Client: What is the target, and where is the site?

Consultant: It is FlgB, a rod protein of the flagellar basal body, from a Planctomycetota bacterium. The site is mostly helical and mixes nonpolar side chains with polar and charged ones.

Client: The target sequence is: MNLRAELDPFARLLDLAATQHRVIASNIANASTPGWKRRELDFDAALRAALEGGDSSHPSVRIDEESPVGPDGNSVQLERELVDLSKNTLLYQTLVRSTLSKTSMLRAAILGRGGV

The starting minibinder, 65 residues long, is: MKKHLSKKEKRDYKEIKSFLVRILKIAKKAIQLWKSLGFDDLASSTINEFSEAEKILEEVDEDLE

Computed backbone of the complex, before any changes:
Amino acid sequence: MNLRAELDPFARLLDLAATQHRVIASNIANASTPGWKRRELDFDAALRAALEGGDSSHPSVRIDEESPVGPDGNSVQLERELVDLSKNTLLYQTLVRSTLSKTSMLRAAILGRGGV
Amino acid sequence: MKKHLSKKEKRDYKEIKSFLVRILKIAKKAIQLWKSLGFDDLASSTINEFSEAEKILEEVDEDLE
Repeated sequence: MNLRAELDPFARLLDLAATQHRVIASNIANASTPGWKRRELDFDAALRAALEGGDSSHPSVRIDEESPVGPDGNSVQLERELVDLSKNTLLYQTLVRSTLSKTSMLRAAILGRGGV
Repeated sequence: MKKHLSKKEKRDYKEIKSFLVRILKIAKKAIQLWKSLGFDDLASSTINEFSEAEKILEEVDEDLE
């Protein structure tokens, strides 16, 4: 089995997580910037694409047109950014656990199993 | 007991280690952002989980030696 091929979906998920982090950080940094429109990914769609390995593995950042625009023309809402950050943190935790599981399986095979 | 790692098995451990290090390095940015927003308890919980992953990497390193 080619371990690199097993890690390819994880690498795409890591790229997604890195992109999402930059979007979240940019929105937070510009939460008081007049005229700033909240940026977003369609995270669920990007997640599915990353898991399937399709040709749309590079998600697009776009303007969020659903969030209300405040009096200063800014549409950032911290609660939305916290939700997105929580989802992204869960993705990092999932990647850690999945990678550790592969480590444990390899280690068990090498030790040859003292136990029957 | 050290033991009989094949050339392929040593390569597989290095790939897993390298990838896990990449994940943890990037994930720490999320921890810093949580801290900057005042969510220190959530950041601490995440740090604890990642610390366990680093312990496992040390065990892998010992197996390679």

How do we compare variants?

Consultant: Each is set against the reference, the best design so far. All structures and all changes in binding are computed, not measured.

Client: Is predicted binding tighter or looser after L33A+L37G in the binder?

Consultant: Far looser. In the binder's first helix, L33 rests against target H21, I28 and L85, and L37 against I28. The variant has no reliable pose. Both mutations remove nonpolar bulk, and glycine may also weaken the helix.

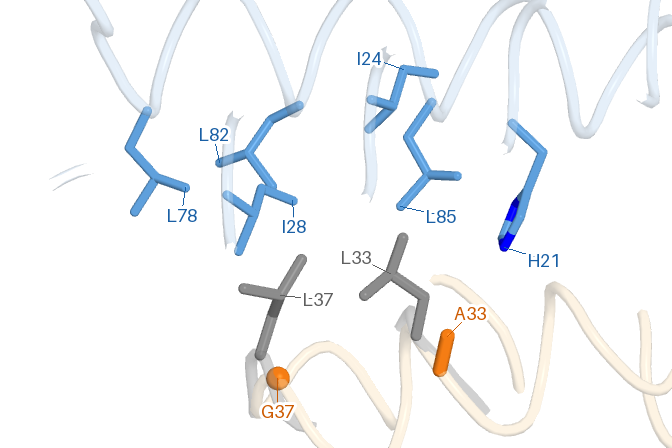
L33A+L37G is overlaid on the reference pose near target H21, I28 and L85, with old side chains gray, new ones orange and target residues blue. The close-ups each come from a single predicted structure, whose polar contacts are dashed; some don't hold up in repeat predictions, and the text doesn't count them.

Client: Is binding gained or reduced with V60F?

Consultant: Sharply reduced, the prediction says. Binder V60, in the second helix, only grazes target T103, and with phenylalanine the binder cannot be placed confidently. The ring may not fit, though so faint a contact explains little.

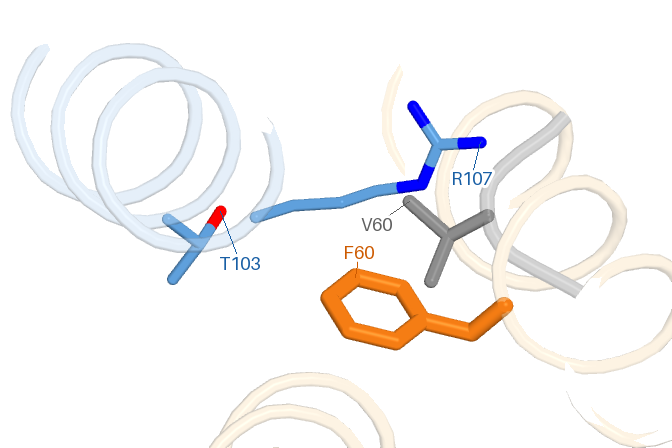
V60F is shown with target T103 and R107.

Client: Is D12Y+L33Y an improvement over the reference?

Consultant: No, it's a large predicted step backward. Binder D12 lies against target L3, while binder L33 meets target H21, I28 and L85. Again no dependable pose emerges. Either tyrosine could be too bulky.

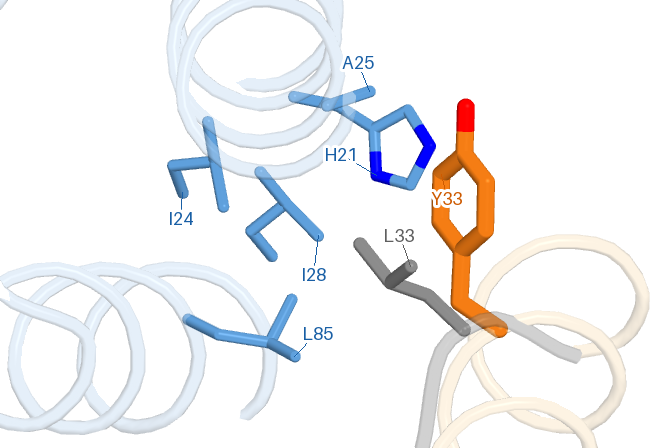
L33Y is overlaid on the reference pose beside target H21, I28 and L85.

Client: Say whether L20F+F39Q raises binding.

Consultant: It doesn't; it lowers predicted binding. Binder L20 touches target V96, T99 and L100, whereas phenylalanine keeps only T99. In the binder's loop, F39 covers target L82, but glutamine finds no lasting partner. Thinner nonpolar packing at either position could be responsible.

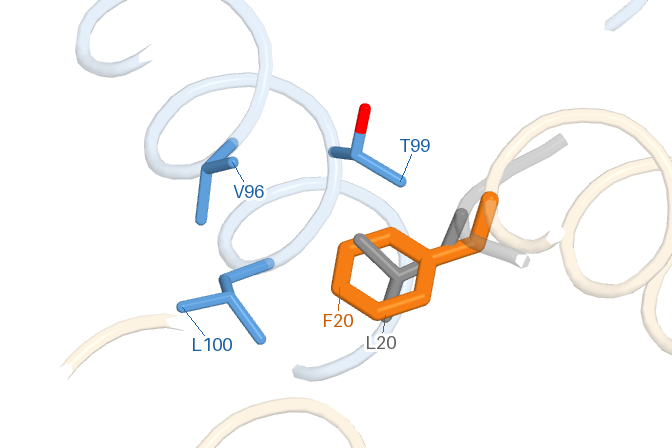
L20F appears with target V96, T99 and L100.

Client: If I26V+A30I were adopted, would it be worth keeping?

Consultant: Yes, modelled binding improves, so it becomes the reference. Valine at binder position 26 retains the contacts with target L14 and Y92. At 30, alanine touches only target Y92, while isoleucine also reaches H21 and T89. Filling that space plausibly helps, although the mutations aren't tested separately.

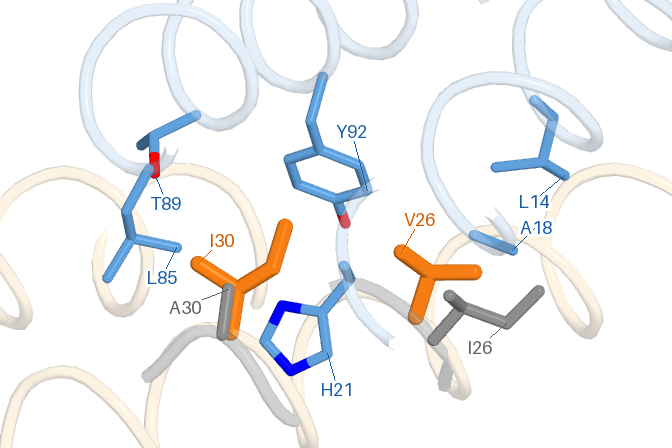
I26V+A30I is drawn with target L14, H21, T89 and Y92.

Client: Tighter or looser binding after E9V+E49D?

Consultant: Looser, by prediction. Valine at binder position 9 still contacts target I110. In the second helix, binder E49 lies against target Q93 and V96 and forms a salt bridge with R97; aspartate keeps only V96. It has the same charge but is probably too short.

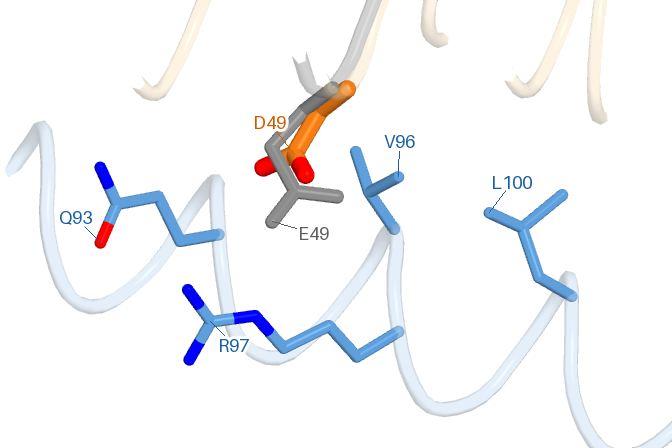
E49D is shown beside target Q93, V96 and R97.

Client: Is predicted binding gained or reduced with W34Y+I56M?

Consultant: Neither; it's about unchanged, so the reference stays. Like tryptophan, tyrosine at binder position 34 packs against target L85 and hydrogen-bonds to T89, though it loses S86. Methionine at 56 keeps target L100 and T103 and adds S104. Both seem to preserve the essential chemistry.

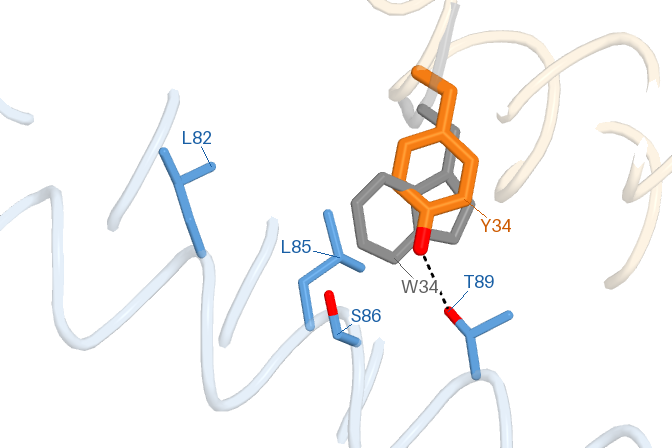
W34Y appears with target L85, S86 and T89.

Client: Is K29E an improvement over the reference?

Consultant: Yes, a predicted improvement, and it is carried forward. Binder K29 makes a backbone hydrogen bond with target H21; glutamate instead forms a salt bridge with target R22. Replacing a positive charge with a negative one near that arginine likely explains the gain, and here the mutation stands alone.

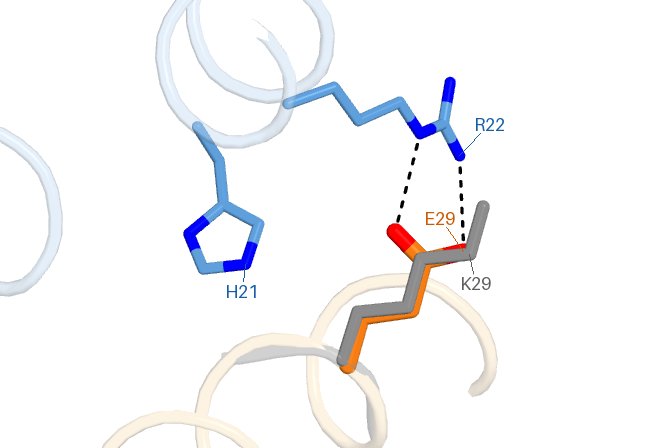
K29E is drawn with target H21 and R22.

Client: Say whether I23L+A53Y raises binding.

Consultant: It doesn't; computed binding falls steeply. Leucine at binder position 23 keeps target L14, V96 and the backbone hydrogen bond with Y92, and adds packing against Y92 and T99. Binder A53 sits against target L100, but tyrosine merely brushes L100 and Y92. The bridge from binder E29 to target R22 also disappears. Perhaps the ring disturbs the fit, but leucine can't be cleared.

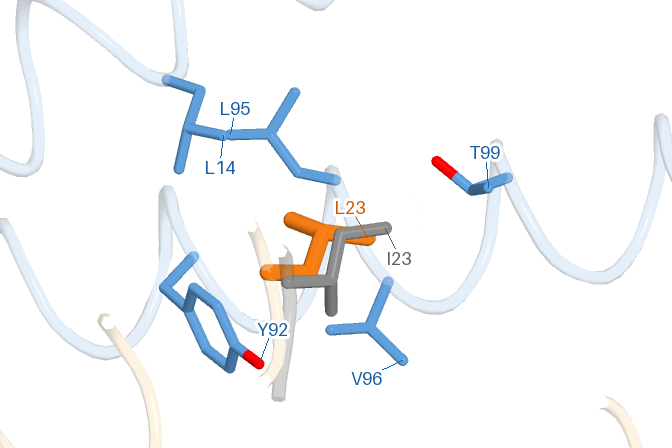
I23L is shown among target L14, Y92, V96 and T99.

Client: Would Y13L+L20Y be worth keeping for binding purposes?

Consultant: Yes, predicted binding improves, making this the reference. Leucine at binder position 13 keeps tyrosine's contact with target I110. Binder L20 by now hardly reaches target L100, whereas tyrosine packs against L100 and T103 and hydrogen-bonds to T103. That hydroxyl, which the earlier phenylalanine lacks, may matter, but each ring arrives with another mutation.

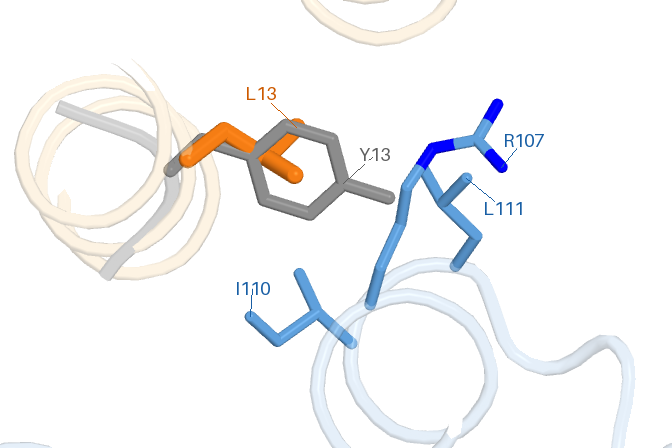
Y13L appears with target R107, I110 and L111.

Client: Tighter or looser after E9Q+T46V?

Consultant: Neither, really, in the prediction, so we keep the reference. Glutamine at binder position 9 stays against target I110 and adds a hydrogen bond to its backbone, while binder K3 loses one. Valine at 46 has no hydroxyl and gives up threonine's hydrogen bond to target Q93. The gains and losses may cancel.

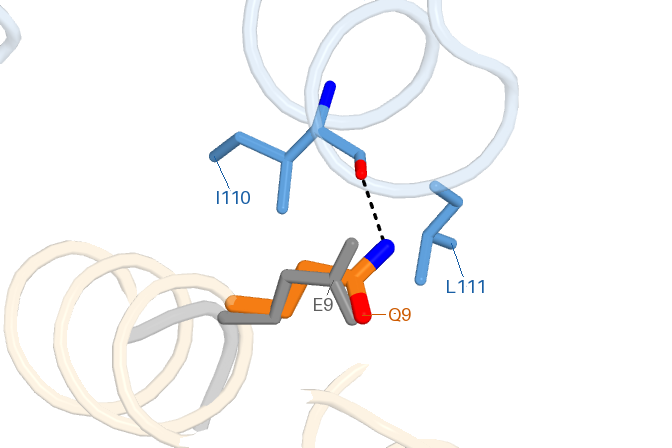
E9Q is drawn beside target I110 and L111.

Client: Is binding gained or reduced with W34N+L42I?

Consultant: Greatly reduced, as modelled. Binder W34 covers target L85 and S86 and hydrogen-bonds to T89; asparagine offers only a hydrogen bond to target H21. Binder position 42, previously without a stable partner, now touches target T89. That probably can't make up for the missing ring.

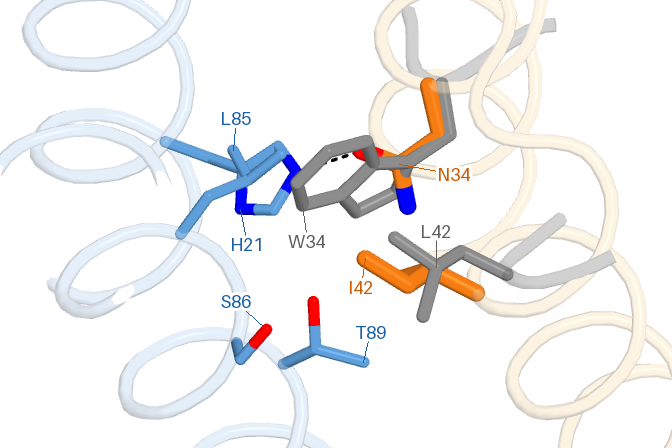
W34N+L42I is shown near target H21, L85 and T89, with the old binder overlaid on the new pose.

Client: Is W34I+V60D an improvement over the reference?

Consultant: No, it's a big step backward in predicted binding. Isoleucine at binder position 34 only skims target H21, L85 and T89, losing the hydrogen bond. Aspartate at 60 turns valine's faint contact with target R107 into a salt bridge. Since tyrosine seems tolerated at 34, I suspect that position needs a ring with a polar group, though V60D may contribute.

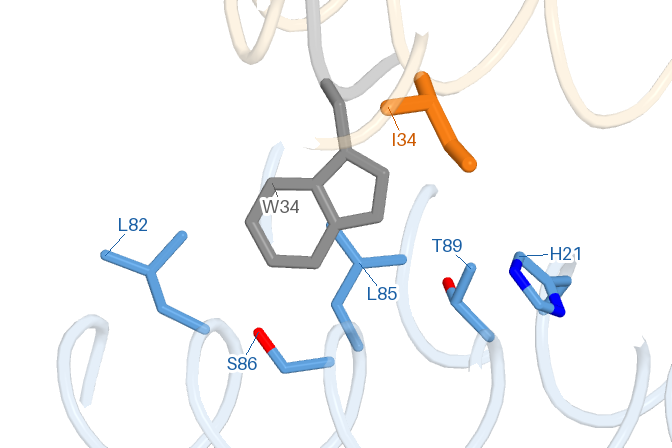
W34I appears with target H21, L85 and T89.

Client: Say whether E9Q+R22K raises binding.

Consultant: It doesn't; predicted binding is flat, and the reference stands. Glutamine at binder position 9 again bonds to the backbone of target I110 as binder K3 lets go, apparently an even trade. The binder's own R22 scarcely touches target Y92, and lysine does likewise.

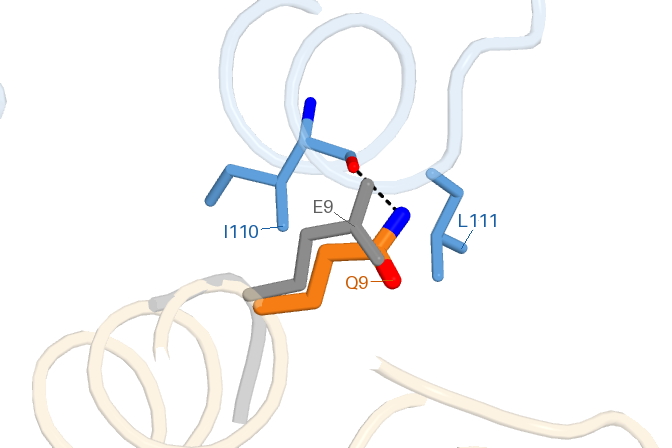
E9Q is shown with target I110 and L111.

Client: If E15I+D63E were adopted, would it be worth keeping?

Consultant: Not especially; computed binding barely changes, so we leave it out. Isoleucine at binder position 15 still packs against target L3 and R4 but loses the salt bridge to R4, suggesting that bridge is dispensable. Glutamate at 63 preserves aspartate's bridge to target R107 and its contact with L111.

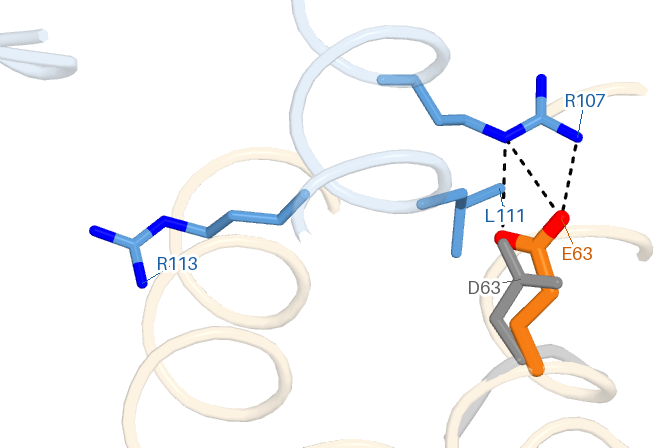
D63E is drawn with target R107, L111 and R113.

Client: Tighter or looser binding after F19E+A53E?

Consultant: Much looser, according to the prediction. Binder F19 nestles among target F10, A11, L14, T99 and T103; glutamate only grazes A11. Glutamate at binder position 53 keeps target L100 and adds V96. Losing the ring and putting charges against nonpolar surfaces are both plausible causes.

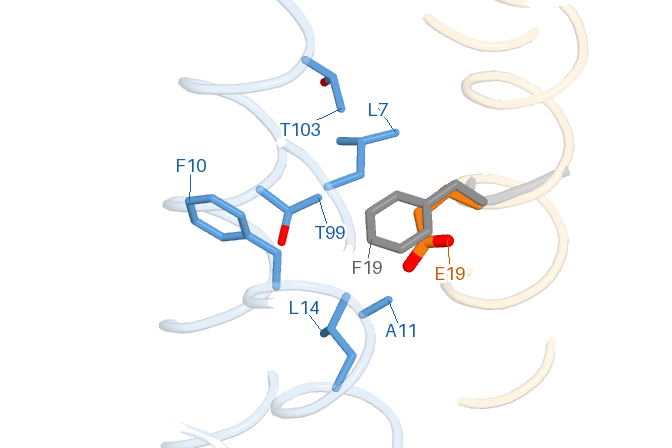
F19E appears among target F10, A11, L14, T99 and T103.

Client: Which design comes out best overall?

Consultant: The one carrying Y13L+L20Y+I26V+K29E+A30I. It is predicted to bind far better than the start, with a confidently modelled interface.

Its sequence is: MKKHLSKKEKRDLKEIKSFYVRILKVAKEIIQLWKSLGFDDLASSTINEFSEAEKILEEVDEDLE

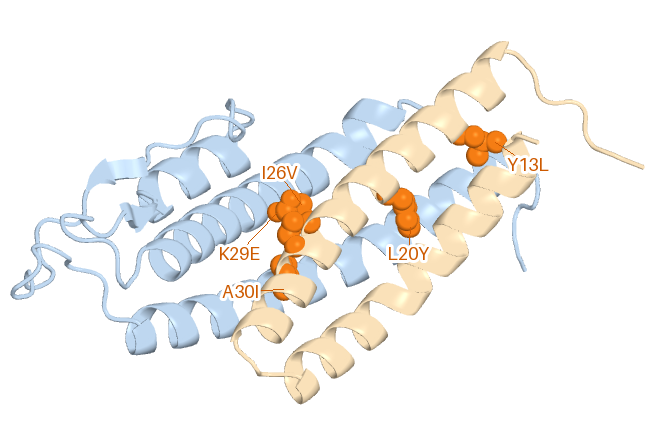
The final complex has the target in pale blue, the binder in pale orange and the side chains that differ from the start as orange spheres.

Client: So what does this target want from a binder?

Consultant: The predictions favor a long, mainly nonpolar face on the binder's first helix: F19 against target F10 and L14, I23 against L14 and V96, and I30 against H21, T89 and Y92. Binder L33, L37 and F39 continue it over target L85, I28 and L82, and binder F50 in the second helix covers target Y92 and V96. Rings that can hydrogen-bond seem to suit binder position 20, with tyrosine reaching target T103, and position 34, with tryptophan or tyrosine reaching target T89.

They also favor acids facing target arginines: binder E29 for R22, E49 for R97, and E59 and D63 for R107. Binder positions 15 and 22 appear more forgiving.

The predictions argue against phenylalanine at binder position 60. With less certainty, because those mutations come in pairs, they also discourage losing the rings at 19, 34 or 39, shrinking 33 and 37, putting tyrosine at 33, shortening E49, or enlarging A53.